# Shaping a nanobody against a CULT domain

A tyrosine stands out on a strand of this CULT domain-containing protein from Rhodospirillales. An isoleucine and a tryptophan extend the hydrophobic surface beside it, while neighbouring loops offer cysteines, glycines and exposed backbone.

Target sequence: MLKDAEDTFVEDEVIDEESNELYCAACGHLVTRTDWRIAVDGAHEHTFFNPAGILFRVLSFKEAPGVVTAGEATTEFSWFDGHAWLIAYCEGCGIHLGWRFEGERVFFGLVKPKLTMIKPS

Starting nanobody (VHH): QVQLQESGGGLVQAGESLRLSCAASGGTSSIFLMGWFRQAPGKEREFVASILLSTGRTYAMDFVKGRFTISRDNSKNTLYLQMNSLKPEDTAVYYCAAKPLVRGGPGDPGEDYWGQGTQVTVSS

This is the structural model for those sequences.
């Protein structure tokens, strides 16, 4: 496995503007774009643990049209104060990609290793 | 609660067709997406095709595009995969999956429902 995947999708030196697309690593569905990256609580990337102790590396985006969300938003265990969340799934294959956060702003927290700049064939 | 039963697998020659079926029973009203995955010996399970139940929109991987068609019957209790122009590399166990609406904390999205699988073997 390539050492630390966090550098593969936060790319400052994209050669081609058409390479801004971020895809679901499992199925290649277009999920979001790197030019929609935002910082929340001072950072674009955060490392969080869920209540079961599972680690997530989470990237924040202002838009993620390639996800679907379901159910009702809840503030329980929210990592971002003042924000409720909904689970976000890949619209193509349905895997868990992250969360939609709703509060003073709406943004998407997506799991870094589940995104790729290289569309799987 | 949701139970999935695949059928329609078998042994066929390259170039032939098969139609897989997945019968769903139990509390299916909470399902938002259904799909087909496959697993060849020694490989990880891989996504093949899906249908979003709210819109009927389908999505399929490039390696099956134009050859496989996912569909669902009017009762919405049976999912199909029409597999045309089969190749030896399509040999795998094919699994039906159903993705429920999940409620919980920001963590594990819960578990999907899976069938037991049906073997498809394509001889050259």
């Amino acid at each position: 496995m390539l050492k630390d995947a966090e550098d593969t999708f936060v790319e400052d030196e994209v050669i081609d503007e058409e390479s801004n697309e971020l895809y679901c690593a499992a199925c290649g569905h277009l999920v979001t774009r790197t030019d929609w990256r935002i910082a929340v609580d001072g950072a674009h990337e955060h490392t969080f643990f869920n209540p079961a102790g599972i680690l997530f590396r989470v990237l924040s985006f202002k838009e993620a049209p390639g996800v679907v969300t379901a159910g009702e938003a809840t503030t329980e265990f929210s990592w971002f104060d003042g924000h409720a969340w909904l689970i976000a799934y890949c619209e193509g294959c349905g895997i868990h990609l992250g969360w939609r956060f709703e509060g003073e702003r709406v943004f998407f927290g997506l799991v870094k290793p589940k995104l790729t700049m290289i569309k799987p064939s | 609660q949701v139970q999935l039963q695949e059928s329609g697998g078998g042994l066929v020659q390259a170039g032939e067709s098969l139609r897989l079926s997945c019968a769903a029973s139990g509390g299916t009203s909470s399902i938002f997406l259904m799909g087909w995955f496959r697993q060849a010996p020694g490989k990880e399970r891989e996504f093949v095709a899906s249908i979003l139940l709210s819109t009927g929109r389908t999505y399929a991987m490039d390696f099956v595009k134009g050859r496989f068609t996912i569909s669902r019957d009017n009762s919405k209790n049976t999912l199909y995969l029409q597999m045309n122009s089969l190749k030896p590399e399509d040999t795998a166990v094919y699994y039906c999956a159903a993705k429920p609406l999940v409620r919980g904390g920001p963590g594990d999205p819960g578990e999907d429902y899976w069938g037991q699988g049906t073997q498809v073997t394509v001889s050259s």

Nothing here is measured: the structures and binding effects are computed, and are best read as plausible guesses. Numbering is sequential along each chain, with no antibody scheme.

The tyrosine is target Y89, which initially meets binder F32 in CDR1. The binder's CDR2 and framework cover the cysteine-bearing loops, and its CDR3 reaches target W85 and I87.

## Round 1: V102T and G105S

What do two new hydroxyls in CDR3 do? Predicted affinity is about unchanged, so the starting design stays. Binder position 102 only grazes the target either way. S105 rests on target P51, where glycine had only marginal contacts, and binder P106 gains a backbone hydrogen bond to target N50, without net benefit.

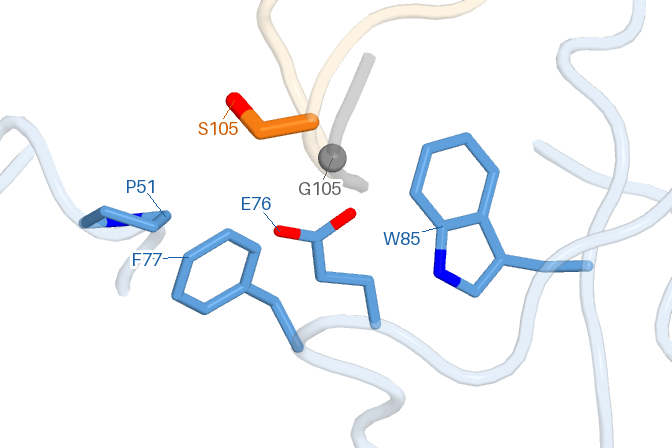
G105S near target P51, F77 and W85, with the old residue gray, the new one orange and the target's residues blue. Throughout, dashed lines are the polar contacts of just the one model drawn; the text counts only contacts that most of the models share.

## Round 2: F32W and L101S

What if CDR1 takes a larger ring and CDR3 a small polar residue? Computed binding goes down, and both mutations are dropped. W32 keeps phenylalanine's contacts with target V68 and Y89 and adds G94. S101 merely brushes target A70, where leucine packed, so lost hydrophobic contact is a plausible cause.

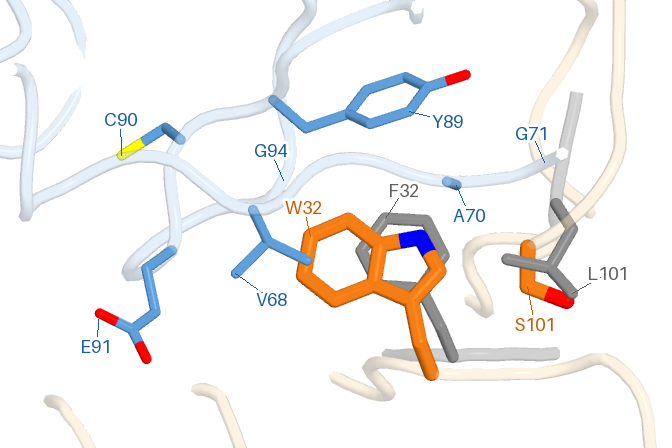
F32W and L101S beside target V68, A70, Y89 and G94.

## Round 3: Y59P and V102A

How does the design fare with proline in CDR2 and alanine in CDR3? It is a far poorer predicted binder and is discarded, with no reliable placement on the target. Binder Y59 normally lies against target C27, H29 and G92 and hydrogen-bonds to the backbone of the first two. Proline has neither the aromatic ring nor the hydroxyl, which probably matters more than trimming the peripheral V102.

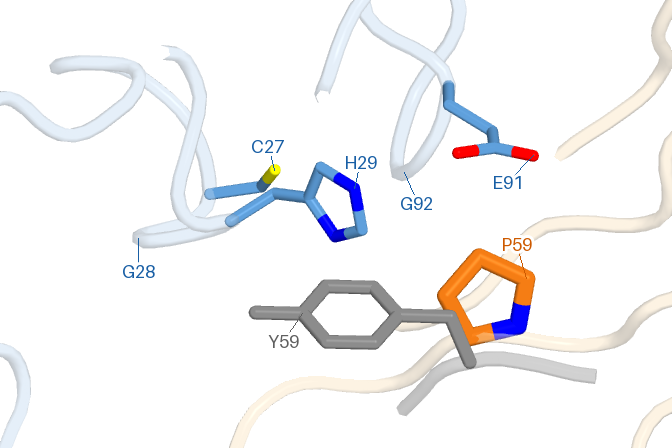
Y59P with target C27, H29 and G92.

## Round 4: L101F and D108E

What comes of an aromatic ring and a longer acid in CDR3? Predicted affinity rises, making this the best design so far. Leucine packed against target A70 alone, whereas F101 also covers V68, T69 and Y89. Binder V102 gains a backbone hydrogen bond to target Y89. E108, like the aspartate before it, hardly meets the target, so the broad ring is the likelier contributor.

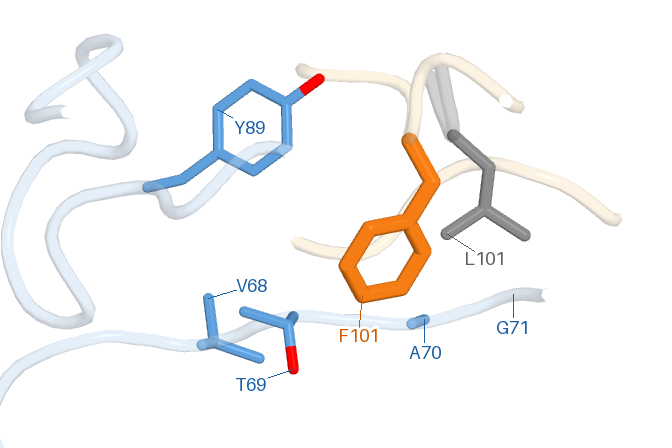
L101F among target V68, T69, A70 and Y89.

## Round 5: F32Y and F101Y

What happens when both phenylalanines gain a hydroxyl? Computed binding goes down sharply, and the phenylalanines stay. Both sit against target V68 and Y89, where burying a hydroxyl without a partner could be costly. The variant's position is too uncertain to confirm this.

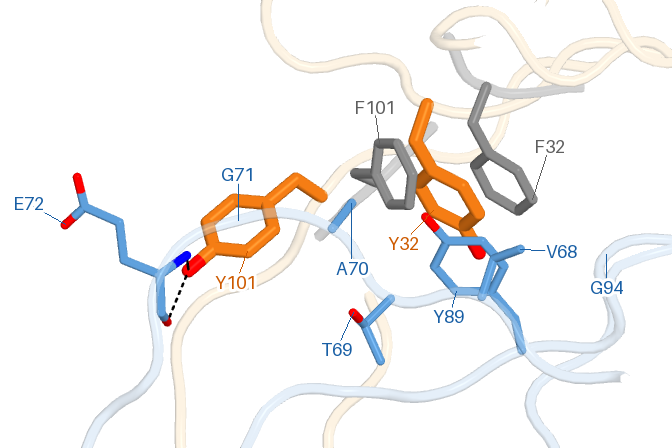
F32Y and F101Y around target V68, A70 and Y89.

## Round 6: K99Y and V102F

How do two more aromatics in CDR3 fare? The variant is expected to be a much weaker binder and is set aside. Binder K99 lies against target G94, and V102 against target I87. Rings may crowd these spots, though no dependable complex emerges.

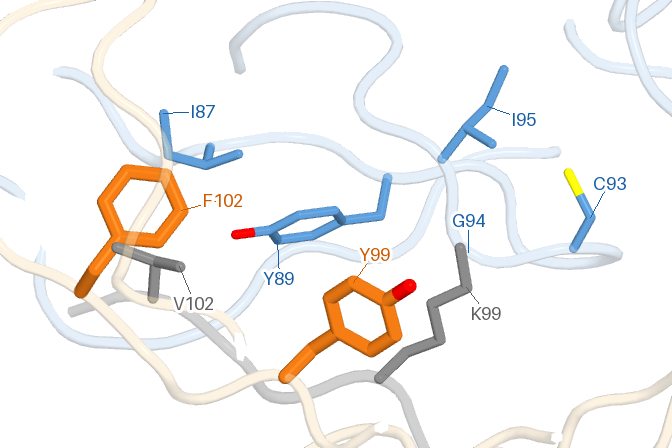
K99Y and V102F near target I87, Y89 and G94.

## Round 7: G107Q and P109V

What if CDR3 gives up a glycine and a proline? Computed binding holds about level, and neither mutation is kept. Q107 settles on target N50 and P51, which glycine only skimmed. V109 retains target H96 but loses I87 and Y89, so gain and loss may cancel.

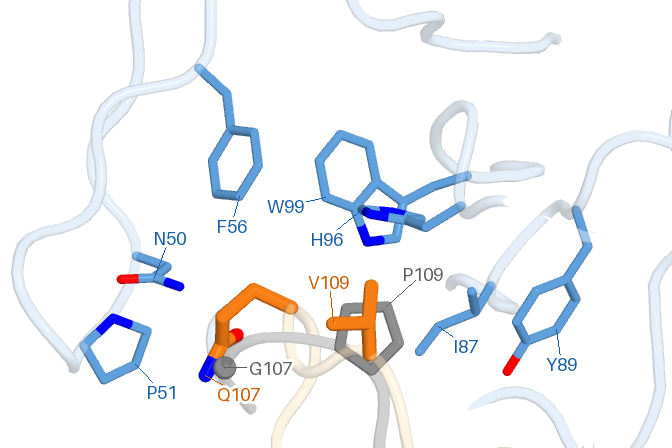
G107Q and P109V with target N50, P51, I87, Y89 and H96.

## Round 8: F32Y and F101L

What does tyrosine at binder position 32 do with leucine restored at 101? Predicted affinity falls steeply, and the round 4 design stands. No trustworthy pose is found. Leucine presumably gives up the ring's wider packing, while a second setback involving Y32 casts suspicion on a hydroxyl near target V68 and Y89.

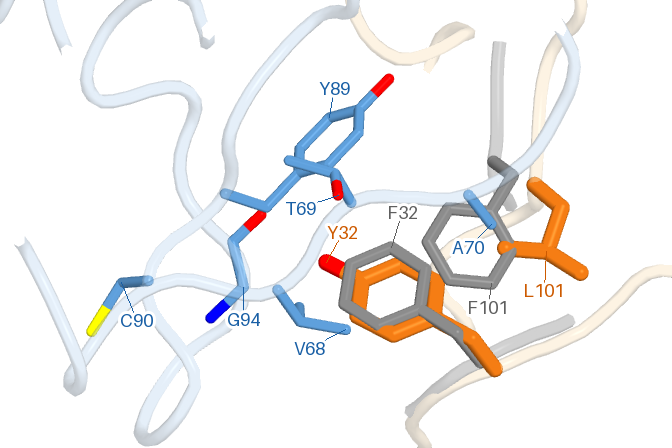
F32Y and F101L laid onto the earlier design's pose, beside target V68, A70 and Y89.

## Round 9: L33P and G105P

How do prolines in CDR1 and CDR3 affect the design? It becomes a much poorer predicted binder, so neither is retained. Binder L33 ordinarily contacts target C93, and G105 just reaches target T74 and W85. Proline restricts the backbone and may distort either loop, but the variant cannot be placed with confidence.

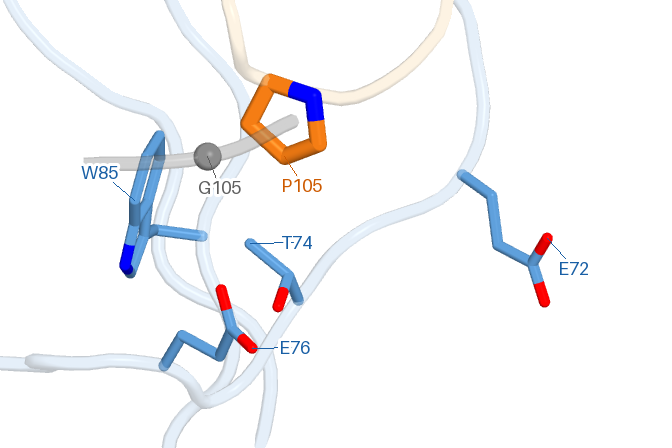
G105P laid onto the earlier design's pose, near target T74 and W85.

## Round 10: S50L and F101E

What follows from leucine in CDR2 and glutamate in CDR3? Computed binding goes far down, and the pair is rejected, with no clear binding mode. Leucine cannot make the side-chain hydrogen bond from binder S50 to the backbone of target G92. Glutamate brings charge where F101 covered a largely nonpolar patch. Either could be responsible.

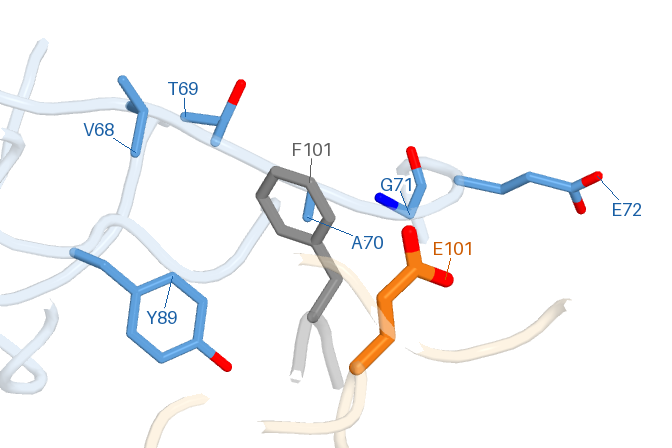
F101E beside target V68, A70, E72 and Y89.

## Round 11: R103P and G107Q

What does glutamine at 107 do alongside a new CDR3 proline? This is a better predicted binder, and it becomes the best design so far. P103 meets target I87, whereas arginine had no lasting contact.

Q107 goes well beyond glycine's light touch, nestling against target F77, W79, W85 and W99. It hydrogen-bonds to the backbone of F77 and, through its own backbone, to target N50, although binder V102 loses its bond to target Y89. Since Q107 sits differently in round 7, the surrounding prolines may steer it toward the aromatic cluster.

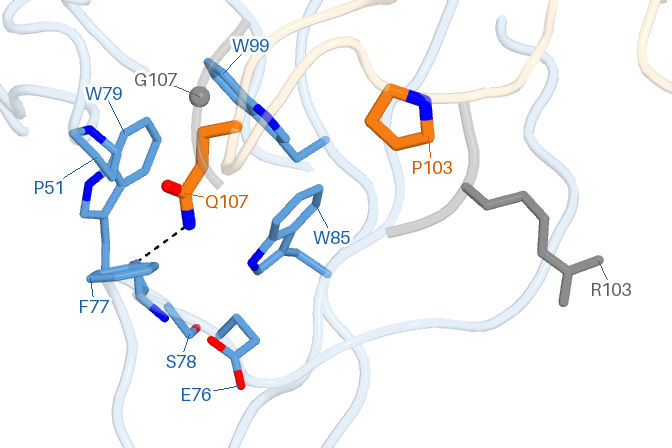
R103P and G107Q with target F77, W79, W85 and W99, the old binder laid onto the new pose.

## Round 12: T55S and P109V

What about a smaller CDR2 residue together with valine in CDR3? Predicted affinity falls, and the round 11 design remains. Binder position 55 has no steady contact in either form. V109 keeps target H96 but loses proline's contact with Y89, which may explain the decline, even though binder V102 regains its hydrogen bond.

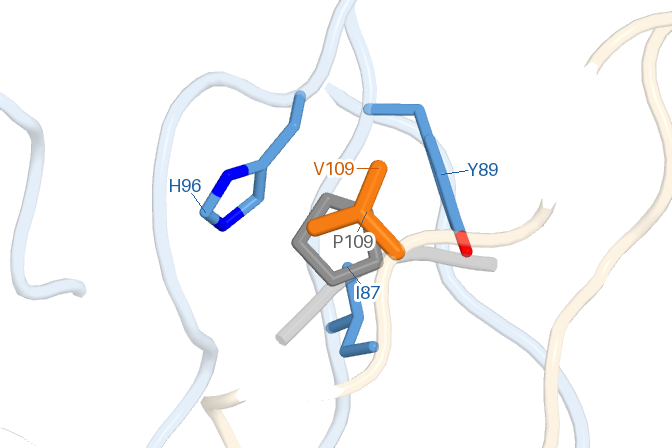
P109V facing target I87, Y89 and H96.

## Round 13: F32I and Y59D

What happens when CDR1 and CDR2 each exchange an aromatic residue? A far weaker binder is expected, with no settled pose, and both mutations are dropped. Isoleucine may fit target V68, Y89 and G94 less well than a flat ring. Aspartate is probably too short to reproduce the bonds from binder Y59 to the backbone of target C27, G28 and H29.

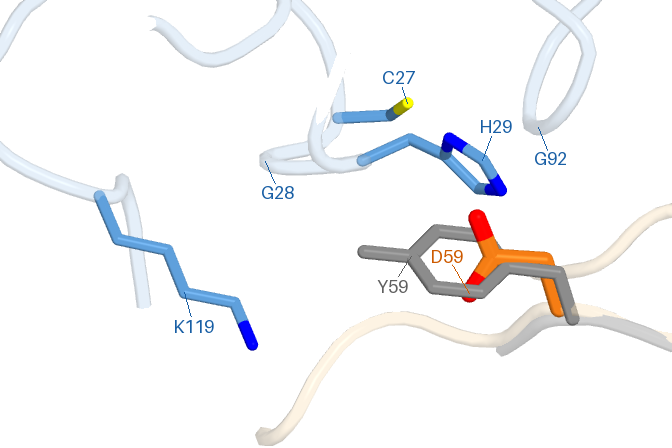
Y59D laid onto the earlier design's pose, by target C27, G28 and H29.

## Round 14: L33K and K99S

What if CDR1 gains a lysine and CDR3 loses one? Predicted affinity falls a long way, so L33 and K99 stay. They cover target C93 and G94, respectively. Charge at the first spot and a short side chain at the second could spoil that packing, though the variant's arrangement is unresolved.

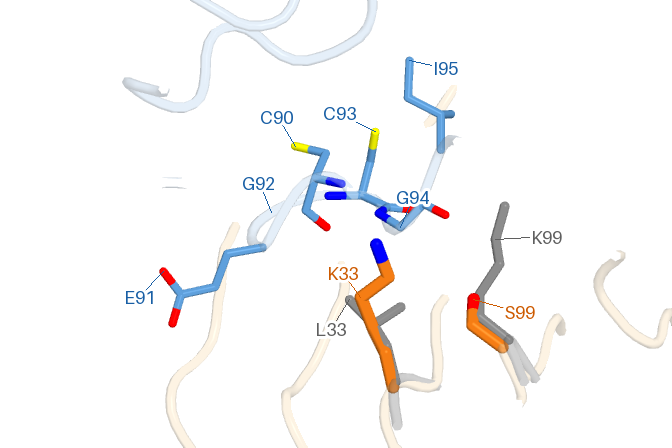
L33K and K99S laid onto the earlier design's pose, near target C93 and G94.

## Round 15: P109V and G110L

How does valine at 109 fare with leucine next to it in CDR3? Computed binding goes up, and both mutations are carried forward. V109 trades target Y89 for I87 while keeping H96, and binder F101 and Q107 pick up target G71 and I87, respectively. L110 has no stable target contact, where glycine grazed Y89, and binder P106 loses packing. The contacts do not clearly explain the gain; given the other outcomes with P109V, the pair may reshape the loop.

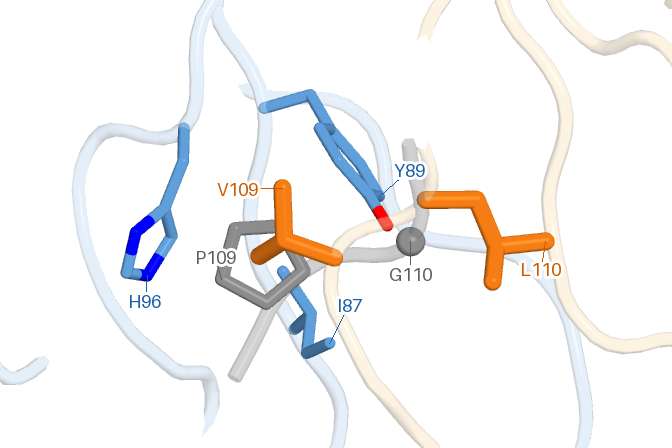
P109V and G110L with target I87, Y89 and H96.

## Round 16: F101Q and Q107R

What do an amide at 101 and a positive charge at 107 do to CDR3? The result is a far poorer predicted binder and is not kept. Q101 holds target A70 but loses G71. R107 leaves target W85 and I87 and scarcely reaches P51, and binder L33 loses target C93. Reduced hydrophobic packing is a likely cause, though the mutations' shares cannot be separated.

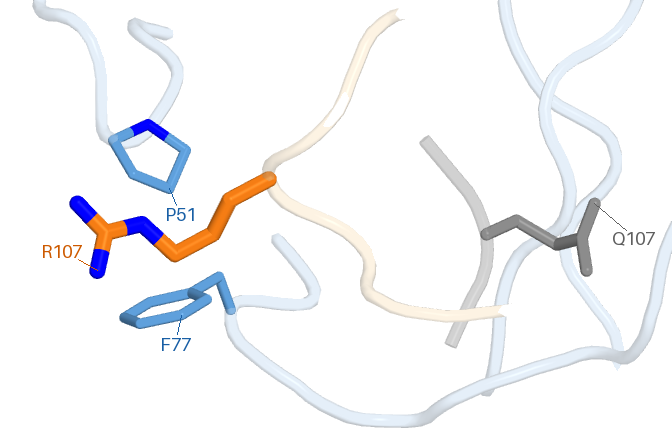
Q107R near target P51 and F77, the old binder laid onto the new pose.

## The design with L101F, R103P, G107Q, D108E, P109V and G110L

The overall best comes from round 15. It is expected to be a far stronger binder than the start, and its interface is confidently modelled.

Final sequence: QVQLQESGGGLVQAGESLRLSCAASGGTSSIFLMGWFRQAPGKEREFVASILLSTGRTYAMDFVKGRFTISRDNSKNTLYLQMNSLKPEDTAVYYCAAKPFVPGGPQEVLEDYWGQGTQVTVSS

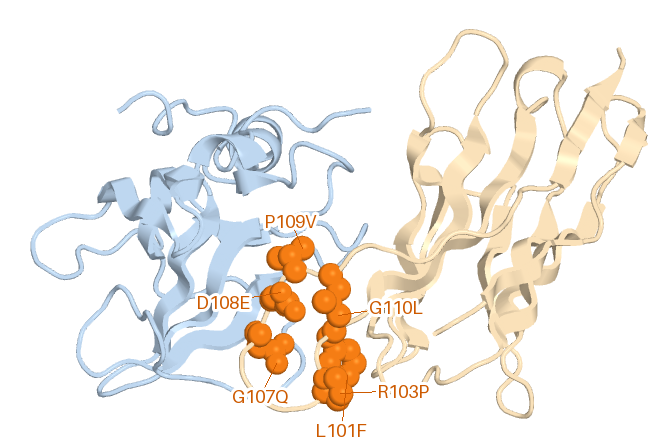
The whole final complex, with the target pale blue, the binder pale orange and side chains that differ from the start as orange spheres.

## What this target wants

At the target's cysteine-bearing loops, the predictions favor keeping the binder's original residues. Y59 and S50 supply hydroxyls for target backbone, while L33 and the long chain of K99 cover target C93 and G94. Binder F47, L52 and M61 add packing and R57 forms a salt bridge with target E91, though none of these four is varied.

Along the hydrophobic surface, they favor phenylalanine at binder position 32, against target V68 and Y89, and at 101, against target A70 and G71. Binder Q107 and V109 together cover target W85, I87 and H96, but their value appears to depend on the loop around them: the gains come with P103 and L110, respectively.

The predictions disfavor polar or charged residues at binder position 101, tyrosine at 32, arginine at 107, loss of Y59, and replacement of L33, S50 or K99. Every round pairs two mutations, so each single-position preference remains an inference.